The surface that this nanobody covered on a DUF1893 domain-containing protein from Borreliaceae was built mainly from strands and their adjoining loops, with a few helical residues alongside. It mixed aromatic and aliphatic side chains with charges of both signs.

Target sequence: MISGLNPTLRLFKDHKILYSNMERGLKPLLEVDNFINKYIQNKEGLEIYDKVVGKAAAVIIYNIGLQNVQAGVVSQPAKDFLESRGIKVAYKKLVEKINDRAESLIESLENPEEVYKYMIKRGIIVNNL

Starting nanobody: QVQLQESGGGLVQPGGSLRLSCAASGFTVSDSVLSWVRQAPGEGREWVSYIFGDEGYTYYADSVKGRFTIARDNVKNTLYLLMDSLKSDDTAVYYCAREVLTGKKTIVTEGNYVWGQGTQVTVSS

Predicted structure:
């Protein structure tokens, strides 16, 4: 019997869990985007839980089109980015930065498309063609 | 073998309080995604609350937010639902449920849960 492992990302619609992922990094966000595109016709009432939300994750969340985010840990730049775009953020812990080299490089980029293209170019995430 | 045993239900007046318990065996409550789910007569199941993660991340249905509290006791290996300000609409059988994840990523359906037997909560004057 497989004991439950704690997820790093969960997708909810109207308080009902639809999708769960236990992988680390940014991959779960890209995979939930694919899940939403395939199975979800109406994004109203969608909410995402993500264990660690830095600015890279925040940009991906924005590009997915989600309006409600729950985070275990959120960085100040991620929170500021999301709230400036009208996305509600709840969190257990707020930190000044995520200890992640990619976050330091991304902080100065303001355009979401530039951040996403930068992440693909540097191999931080992959382009799903 | 994984088992869940609910207790603590009963008859209570509107505005009253109850604490439901779910004794777990065959797994550790802190290692699982755990839920309280209720079903009123003639109605479908309603997910009331979830708890998961190392720090006990919680989620509540709008109908109970601010009135109900989900909690885990790792020493007793028990899940709780603390219900305050009870209303007649809270009358239901309450089930404890454990989510069963079969891989790194899972599309979650009702078949992904192990269920307890349920405990009746009746809110009546």
């Amino acid at each position: 019997m497989i004991s439950g492992l704690n997820p790093t990302l969960r997708l909810f619609k109207d308080h009902k869990i639809l999708y769960s992922n236990m992988e680390r990094g940014l991959k779960p966000l890209l995979e939930v985007d694919n899940f939403i595109n395939k199975y979800i016709q109406n994004k109203e009432g969608l909410e995402i839980y993500d264990k660690v939300v830095g600015k890279a994750a925040a940009v991906i969340i924005y590009n997915i089109g989600l309006q409600n985010v729950q985070a275990g840990v959120v960085s100040q730049p991620a929170k500021d980015f999301l709230e400036s775009r009208g996305i509600k953020v709840a969190y257990k812990k707020l930190v000044e930065k995520i200890n992640d080299r990619a976050e330091s490089l991304i902080e100065s980029l303001e355009n979401p498309e530039e951040v996403y293209k930068y992440m693909i170019k540097r191999g931080i995430i992959v382009n799903n063609l | 073998q994984v088992q869940l045993q609910e207790s603590g239900g009963g008859l209570v007046q509107p505005g009253g309080s109850l604490r439901l318990s779910c004794a777990a065996s065959g797994f550790t409550v802190s290692d699982s995604v755990l839920s309280w789910v209720r079903q009123a007569p003639g109605e479908g199941r309603e997910w009331v609350s979830y708890i998961f993660g190392d720090e006990g991340y919680t989620y509540y249905a709008d109908s109970v937010k601010g009135r109900f509290t989900i909690a885990r006791d790792n020493v007793k290996n028990t899940l709780y639902l603390l219900m305050d300000s009870l209303k007649s609409d809270d009358t239901a059988v309450y089930y404890c449920a454990r989510e069963v994840l079969t891989g790194k990523k899972t599309i979650v359906t009702e078949g992904n849960y192990v269920w307890g037997q349920g405990t009746q909560v009746t809110v009546s004057s």

Every structure and effect on binding described here was a computed estimate, plausible but never measured. Residues are numbered sequentially along each chain, without an antibody numbering scheme. Each candidate was made from, and compared with, the best design at that point, called the parent sequence.

The first candidate, with threonine in place of Tyr50 and tryptophan in place of Phe52 in CDR2, was predicted to be strongly deleterious. Tyr50 had hydrogen-bonded to the backbone of target His15 and Ile17, while Phe52 had rested against target Pro7, Arg10 and Tyr49. The variant could not be placed reliably. Lost reach at one position and added bulk at the other were both possible causes.

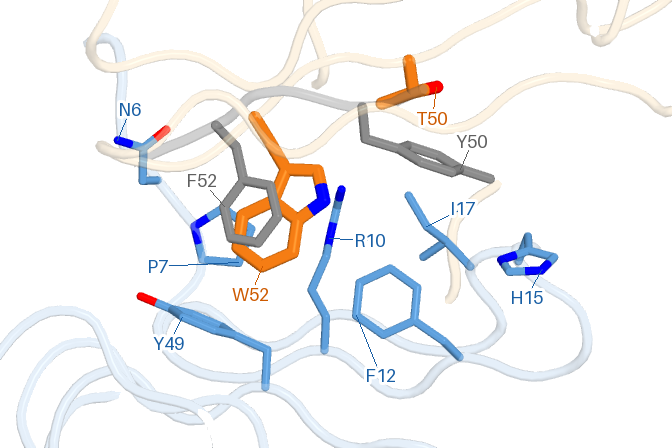
The swaps to Thr50 and Trp52 near target Arg10, Ile17 and Tyr49, with old side chains gray, new ones orange and target residues blue. In every panel, a dashed line is a polar contact in that particular model; the text follows the consensus of the predictions, so the two can differ.

Isoleucine in place of Val108, in CDR3, was predicted to be neutral. Both residues lay along target Ile17, Leu18 and Tyr19 and made a main-chain hydrogen bond with Leu18. The larger isoleucine also reached target Ser20, without evident benefit, and valine stayed.

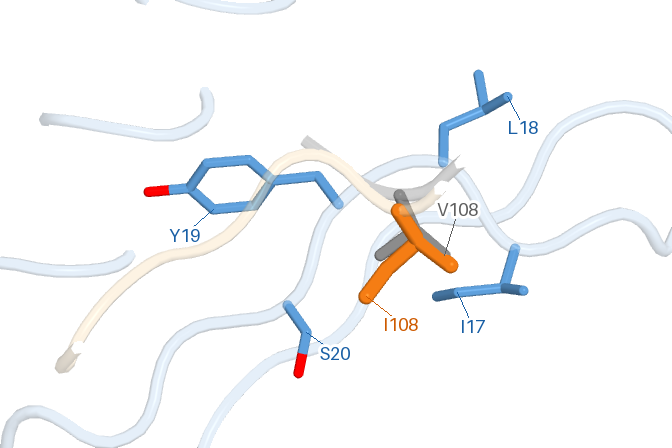
Isoleucine in place of Val108, beside target Ile17, Leu18, Tyr19 and Ser20.

Phenylalanine in place of Thr58 left predicted affinity about the same. This CDR2 threonine had only grazed target Gln70, and the ring only grazed target Lys92, suggesting a peripheral position. The swap was not kept.

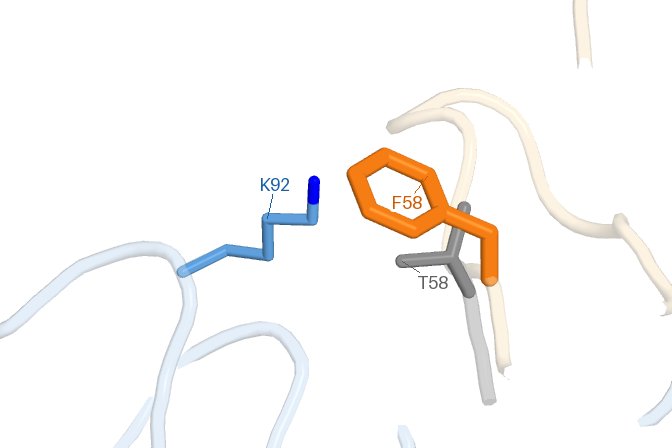
Phenylalanine in place of Thr58, with target Lys92.

A candidate with threonine in place of Phe52 and leucine in place of Gly103 was inferior by the score. Its binding geometry was uncertain. Threonine removed the ring that had covered target Pro7, Arg10 and Tyr49, but leucine may also have restricted CDR3 where glycine had brushed target Met22, so neither could be blamed alone.

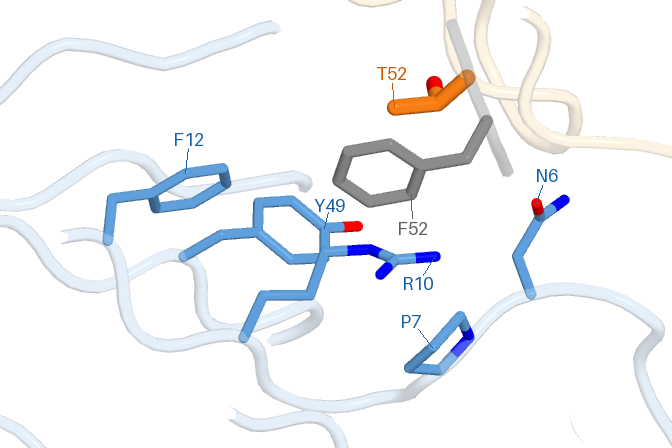
Threonine in place of Phe52, near target Pro7, Arg10 and Tyr49.

With proline in place of Ile107, predicted affinity was lower. The isoleucine had leaned on the helical target residues Phe35 and Tyr39, between two CDR3 neighbours bonded to the target backbone. No dependable arrangement emerged for the variant. Proline offers less hydrophobic reach and may have distorted this paired stretch.

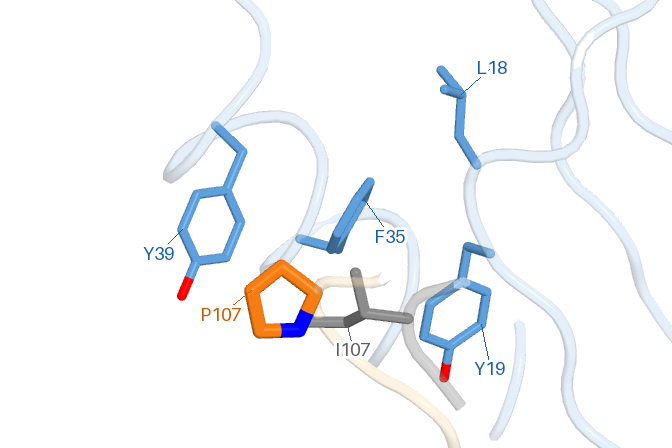
Proline in place of Ile107, near target Tyr19, Phe35 and Tyr39.

Valine in place of both Tyr59 and Tyr113 was predicted to be deleterious. In CDR2, Tyr59 had contacted target Phe12, His15, Glu47 and Gln70 and hydrogen-bonded to His15, whereas Tyr113 in CDR3 had scarcely met target Ile17. That made Tyr59 the likelier loss, although the swaps were not separated and the new contacts could not be modelled with confidence.

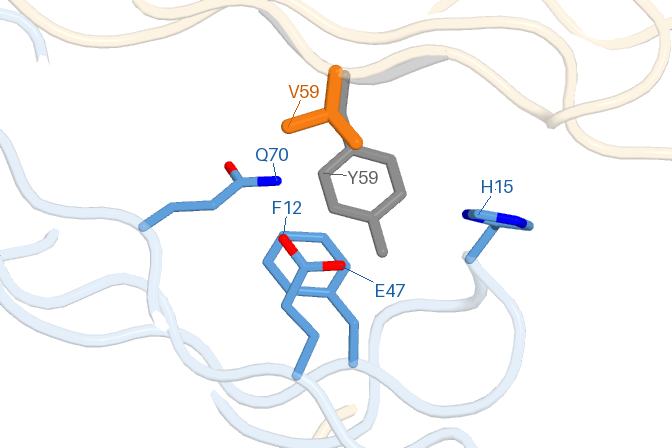
Valine in place of Tyr59, overlaid on the parent's pose, with target Phe12, His15, Glu47 and Gln70.

Proline in place of Lys104, together with isoleucine in place of Val108, scored about level with the parent sequence and was set aside. Pro104 preserved the main-chain hydrogen bond to target Met22 and the contact with target Glu23, and Ile108 again reached target Ser20. The lysine's charge therefore seemed dispensable. Elsewhere, the backbone of binder Gly56 gained a bond to target Lys92, while binder Tyr59 lost contact with target Phe12.

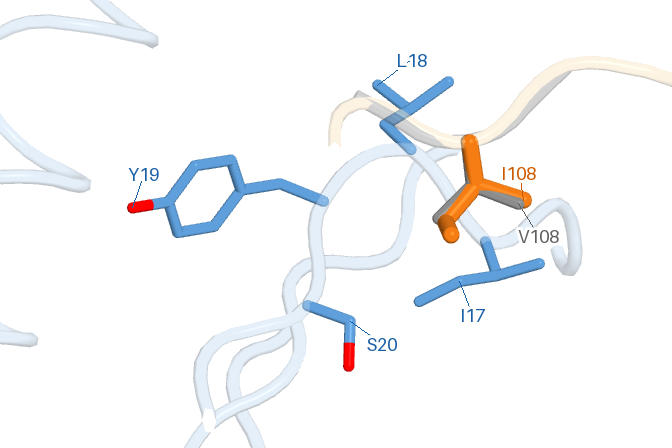
Isoleucine in place of Val108, along target residues Ile17 to Ser20.

Phenylalanine in place of both Tyr57 and Tyr59 was predicted to be neutral. Phe57 kept target Tyr49 and Lys92 as neighbours and added Ala71 and Gly72. Phe59 held on to target Phe12 and Gln70 but gave up Glu47 and His15, including the hydrogen bond. The rings may have mattered more than their hydroxyls, or a gain may have offset a loss. Both tyrosines remained.

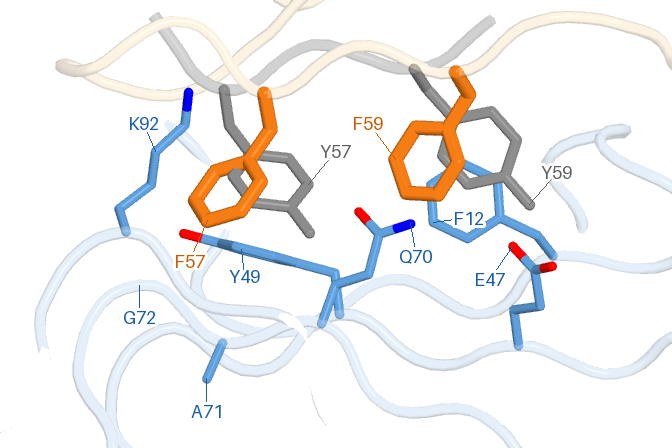
The swaps to Phe57 and Phe59, with target Phe12, Tyr49, Gln70 and Lys92.

In CDR1, proline in place of Ser30 and glycine in place of Ser32 made little difference to predicted affinity. Position 30 went from a glancing contact with target Asn6 to a hydrogen bond through its own backbone, while position 32 stayed at the fringe of the same target loop. Neither swap was carried forward.

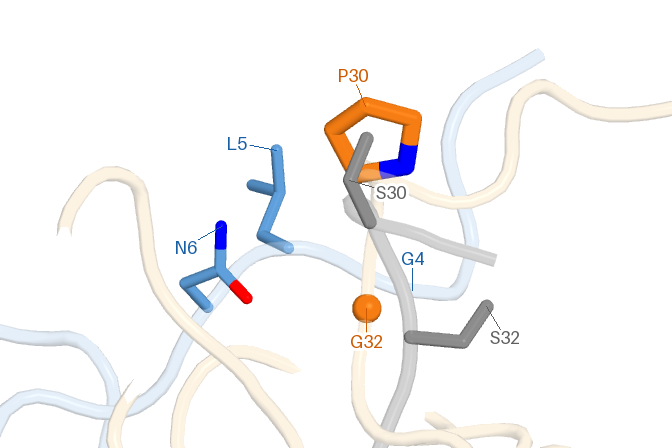
The swaps to Pro30 and Gly32, beside target Gly4, Leu5 and Asn6.

Aspartate in place of Glu110, in CDR3, was predicted to be beneficial. Glutamate had hardly engaged target Lys16, whereas aspartate formed a salt bridge with it. Since the charge was unchanged, the shorter side chain presumably positioned its carboxylate better. Elsewhere, binder Asp31 met target Leu5, the backbones of binder Asp54 and Glu55 bonded to target Asn6 and Lys92 respectively, and binder Tyr57 lost contact with that lysine. This candidate became the parent sequence.

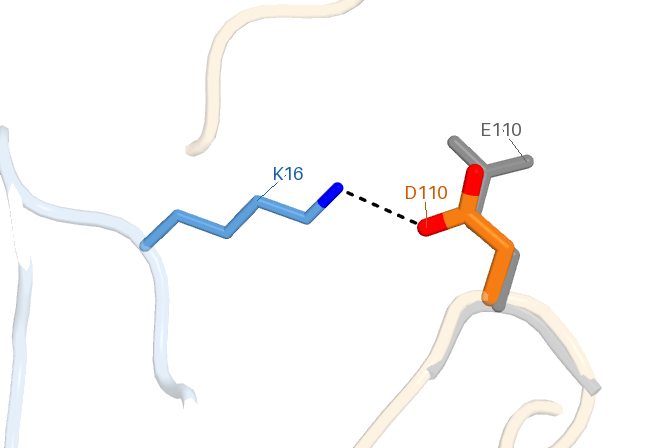
Aspartate in place of Glu110, with target Lys16.

Aspartate in place of Lys104 gave a much lower predicted affinity. The lysine had bonded to target Met22 through the main chain and lain against target Glu23, but the variant had no trustworthy placement. Because proline had been tolerated here, loss of the positive charge was an unlikely explanation by itself. Repulsion between the new carboxylate and Glu23 would fit both results.

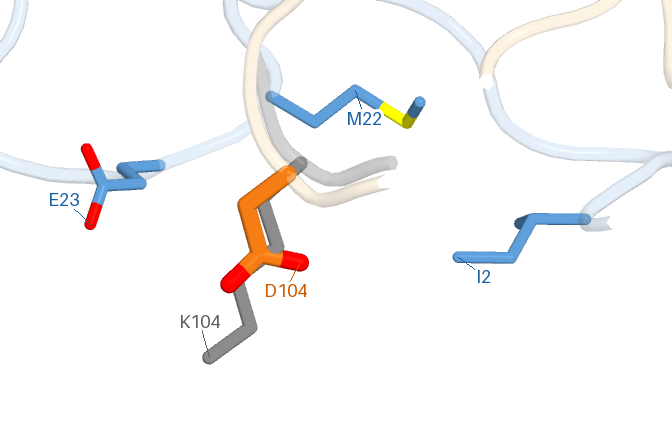
Aspartate in place of Lys104, near target Ile2, Met22 and Glu23.

The candidate with methionine in place of Tyr59 and isoleucine in place of Thr106 was far inferior by the score. Met59 still touched target Phe12 and His15, but lost Gln70 and the hydrogen bonds that the parent's tyrosine made to His15 and Glu47. In CDR3, Ile106 kept its main-chain bond to target Ser20 and added contact with target Tyr19. Other contacts came and went. Loss of the ring was a plausible cause, though the isoleucine could have contributed.

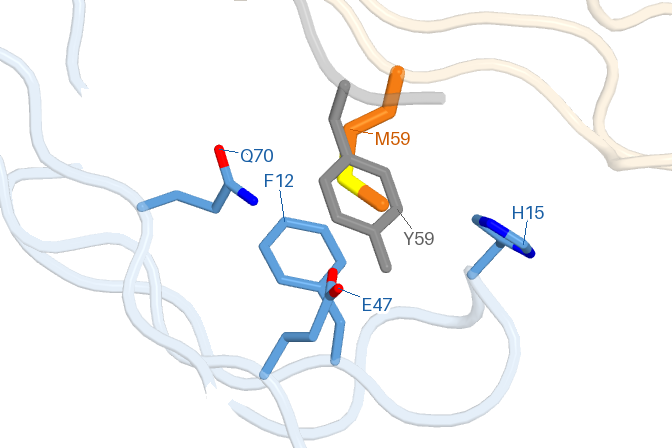
Methionine in place of Tyr59, among target Phe12, His15, Glu47 and Gln70.

Aspartate in place of Glu55, combined with serine in place of Gly111, was superior by the score. In CDR2, Asp55 retained the backbone hydrogen bond to target Lys92 and traded packing against that lysine for a hydrogen bond to target Tyr49. Position 111 made no persistent contact either way, though serine might have influenced the shape of CDR3. Among other shifts, binder Tyr57 regained target Lys92, and binder Lys105 no longer sat near the like charge of target Lys27. The credit could not be divided, and both swaps joined Asp110 in the parent sequence.

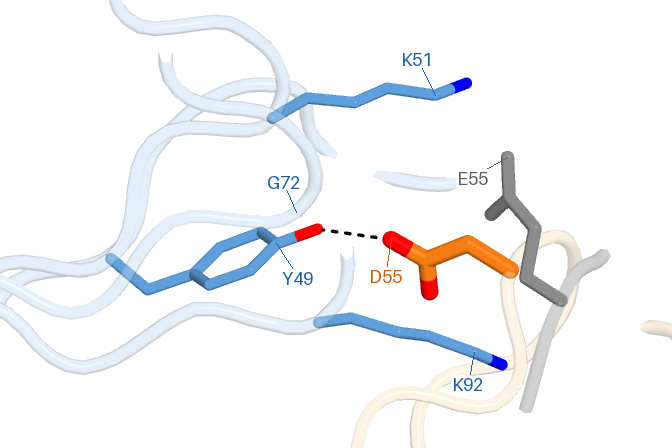
Aspartate in place of Glu55, with target Tyr49, Lys51, Gly72 and Lys92.

Tyrosine in place of Asp54, in CDR2, was predicted to be neutral. The aspartate had formed a salt bridge with target Lys51 and a backbone hydrogen bond to target Asn6. Tyrosine made neither but lay against both residues, so added packing perhaps compensated. Aspartate was retained.

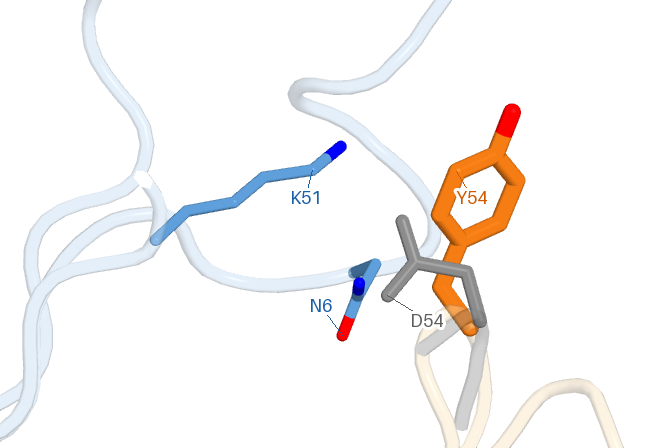
Tyrosine in place of Asp54, beside target Asn6 and Lys51.

With asparagine in place of Tyr50 and tyrosine in place of Phe52, predicted affinity was far lower. Tyr50 had covered target Phe12 and Ile17 and bonded to the target backbone, whereas the short asparagine only skimmed target Arg10 and Phe12. Tyr52 remained well seated and added a hydrogen bond to that arginine. Binder Tyr57, Tyr59 and Asp62 also lost interactions. The pattern pointed toward position 50 without isolating it.

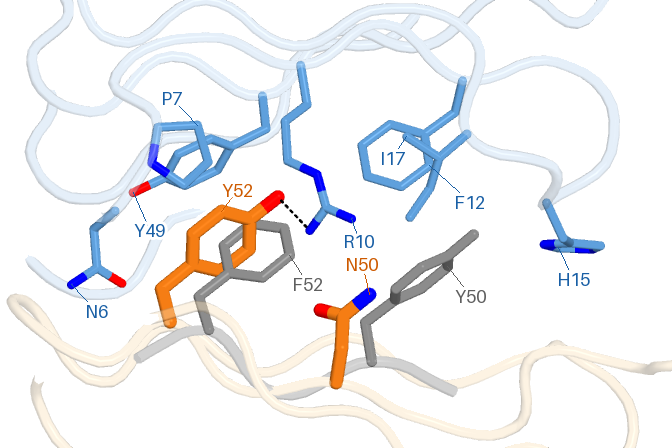
The swaps to Asn50 and Tyr52, near target Arg10, Phe12, His15 and Ile17.

Asparagine in place of Gly53 and methionine in place of Tyr59 were together predicted to be deleterious. Asn53 hydrogen-bonded to target Asn6, as the glycine backbone had done. Met59 reached target Phe12 and Gln70 but no longer His15 or Glu47. A flexible chain again seemed a poor substitute for the ring, although replacing glycine might also have strained CDR2.

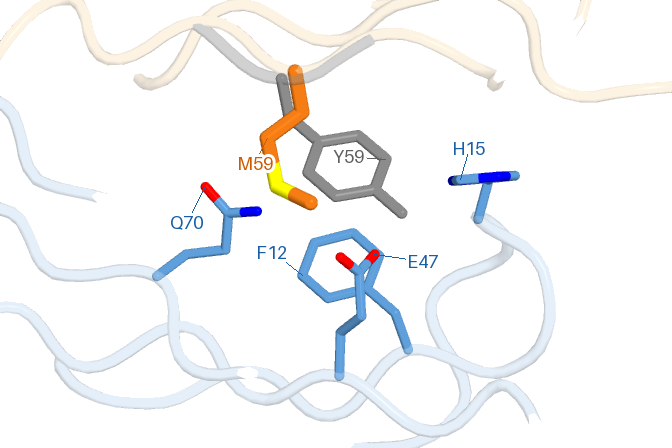
Methionine in place of Tyr59, with target Phe12, His15, Glu47 and Gln70.

The best design of the series carried aspartate in place of Glu55, aspartate in place of Glu110 and serine in place of Gly111. It was far superior to the start by the score, and its interface was predicted with moderate confidence.

Final nanobody: QVQLQESGGGLVQPGGSLRLSCAASGFTVSDSVLSWVRQAPGEGREWVSYIFGDDGYTYYADSVKGRFTIARDNVKNTLYLLMDSLKSDDTAVYYCAREVLTGKKTIVTDSNYVWGQGTQVTVSS

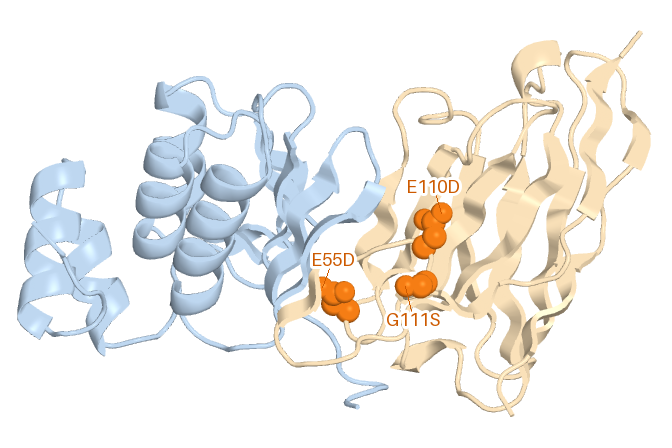
The whole final complex, with the target pale blue, the binder pale orange and side chains that differ from the start as orange spheres.

For this target, the predictions favored an aromatic CDR2 spread over the strands. Binder Tyr50 reached the backbone of target His15 and Ile17, Phe52 covered target Arg10 and Tyr49, and positions 57 and 59 accepted either tyrosines or phenylalanines. In CDR3, the favored designs paired the main chain at 104, 106 and 108 with target Met22, Ser20 and Leu18, with isoleucine at 107 and valine or isoleucine at 108. Binder Glu99 and Lys105, never varied, formed salt bridges with target Arg10 and Glu31.

Around this core, the predictions preferred short acidic side chains: aspartate at 110 facing target Lys16 and, in company with Ser111, aspartate at 55 facing target Tyr49. They disfavored aspartate at 104 beside target Glu23, proline at 107, and every candidate that removed the ring at 50, 52 or 59, although those rings were only ever removed alongside a second swap. Extra bulk at 54, 58 or 108 brought no predicted gain.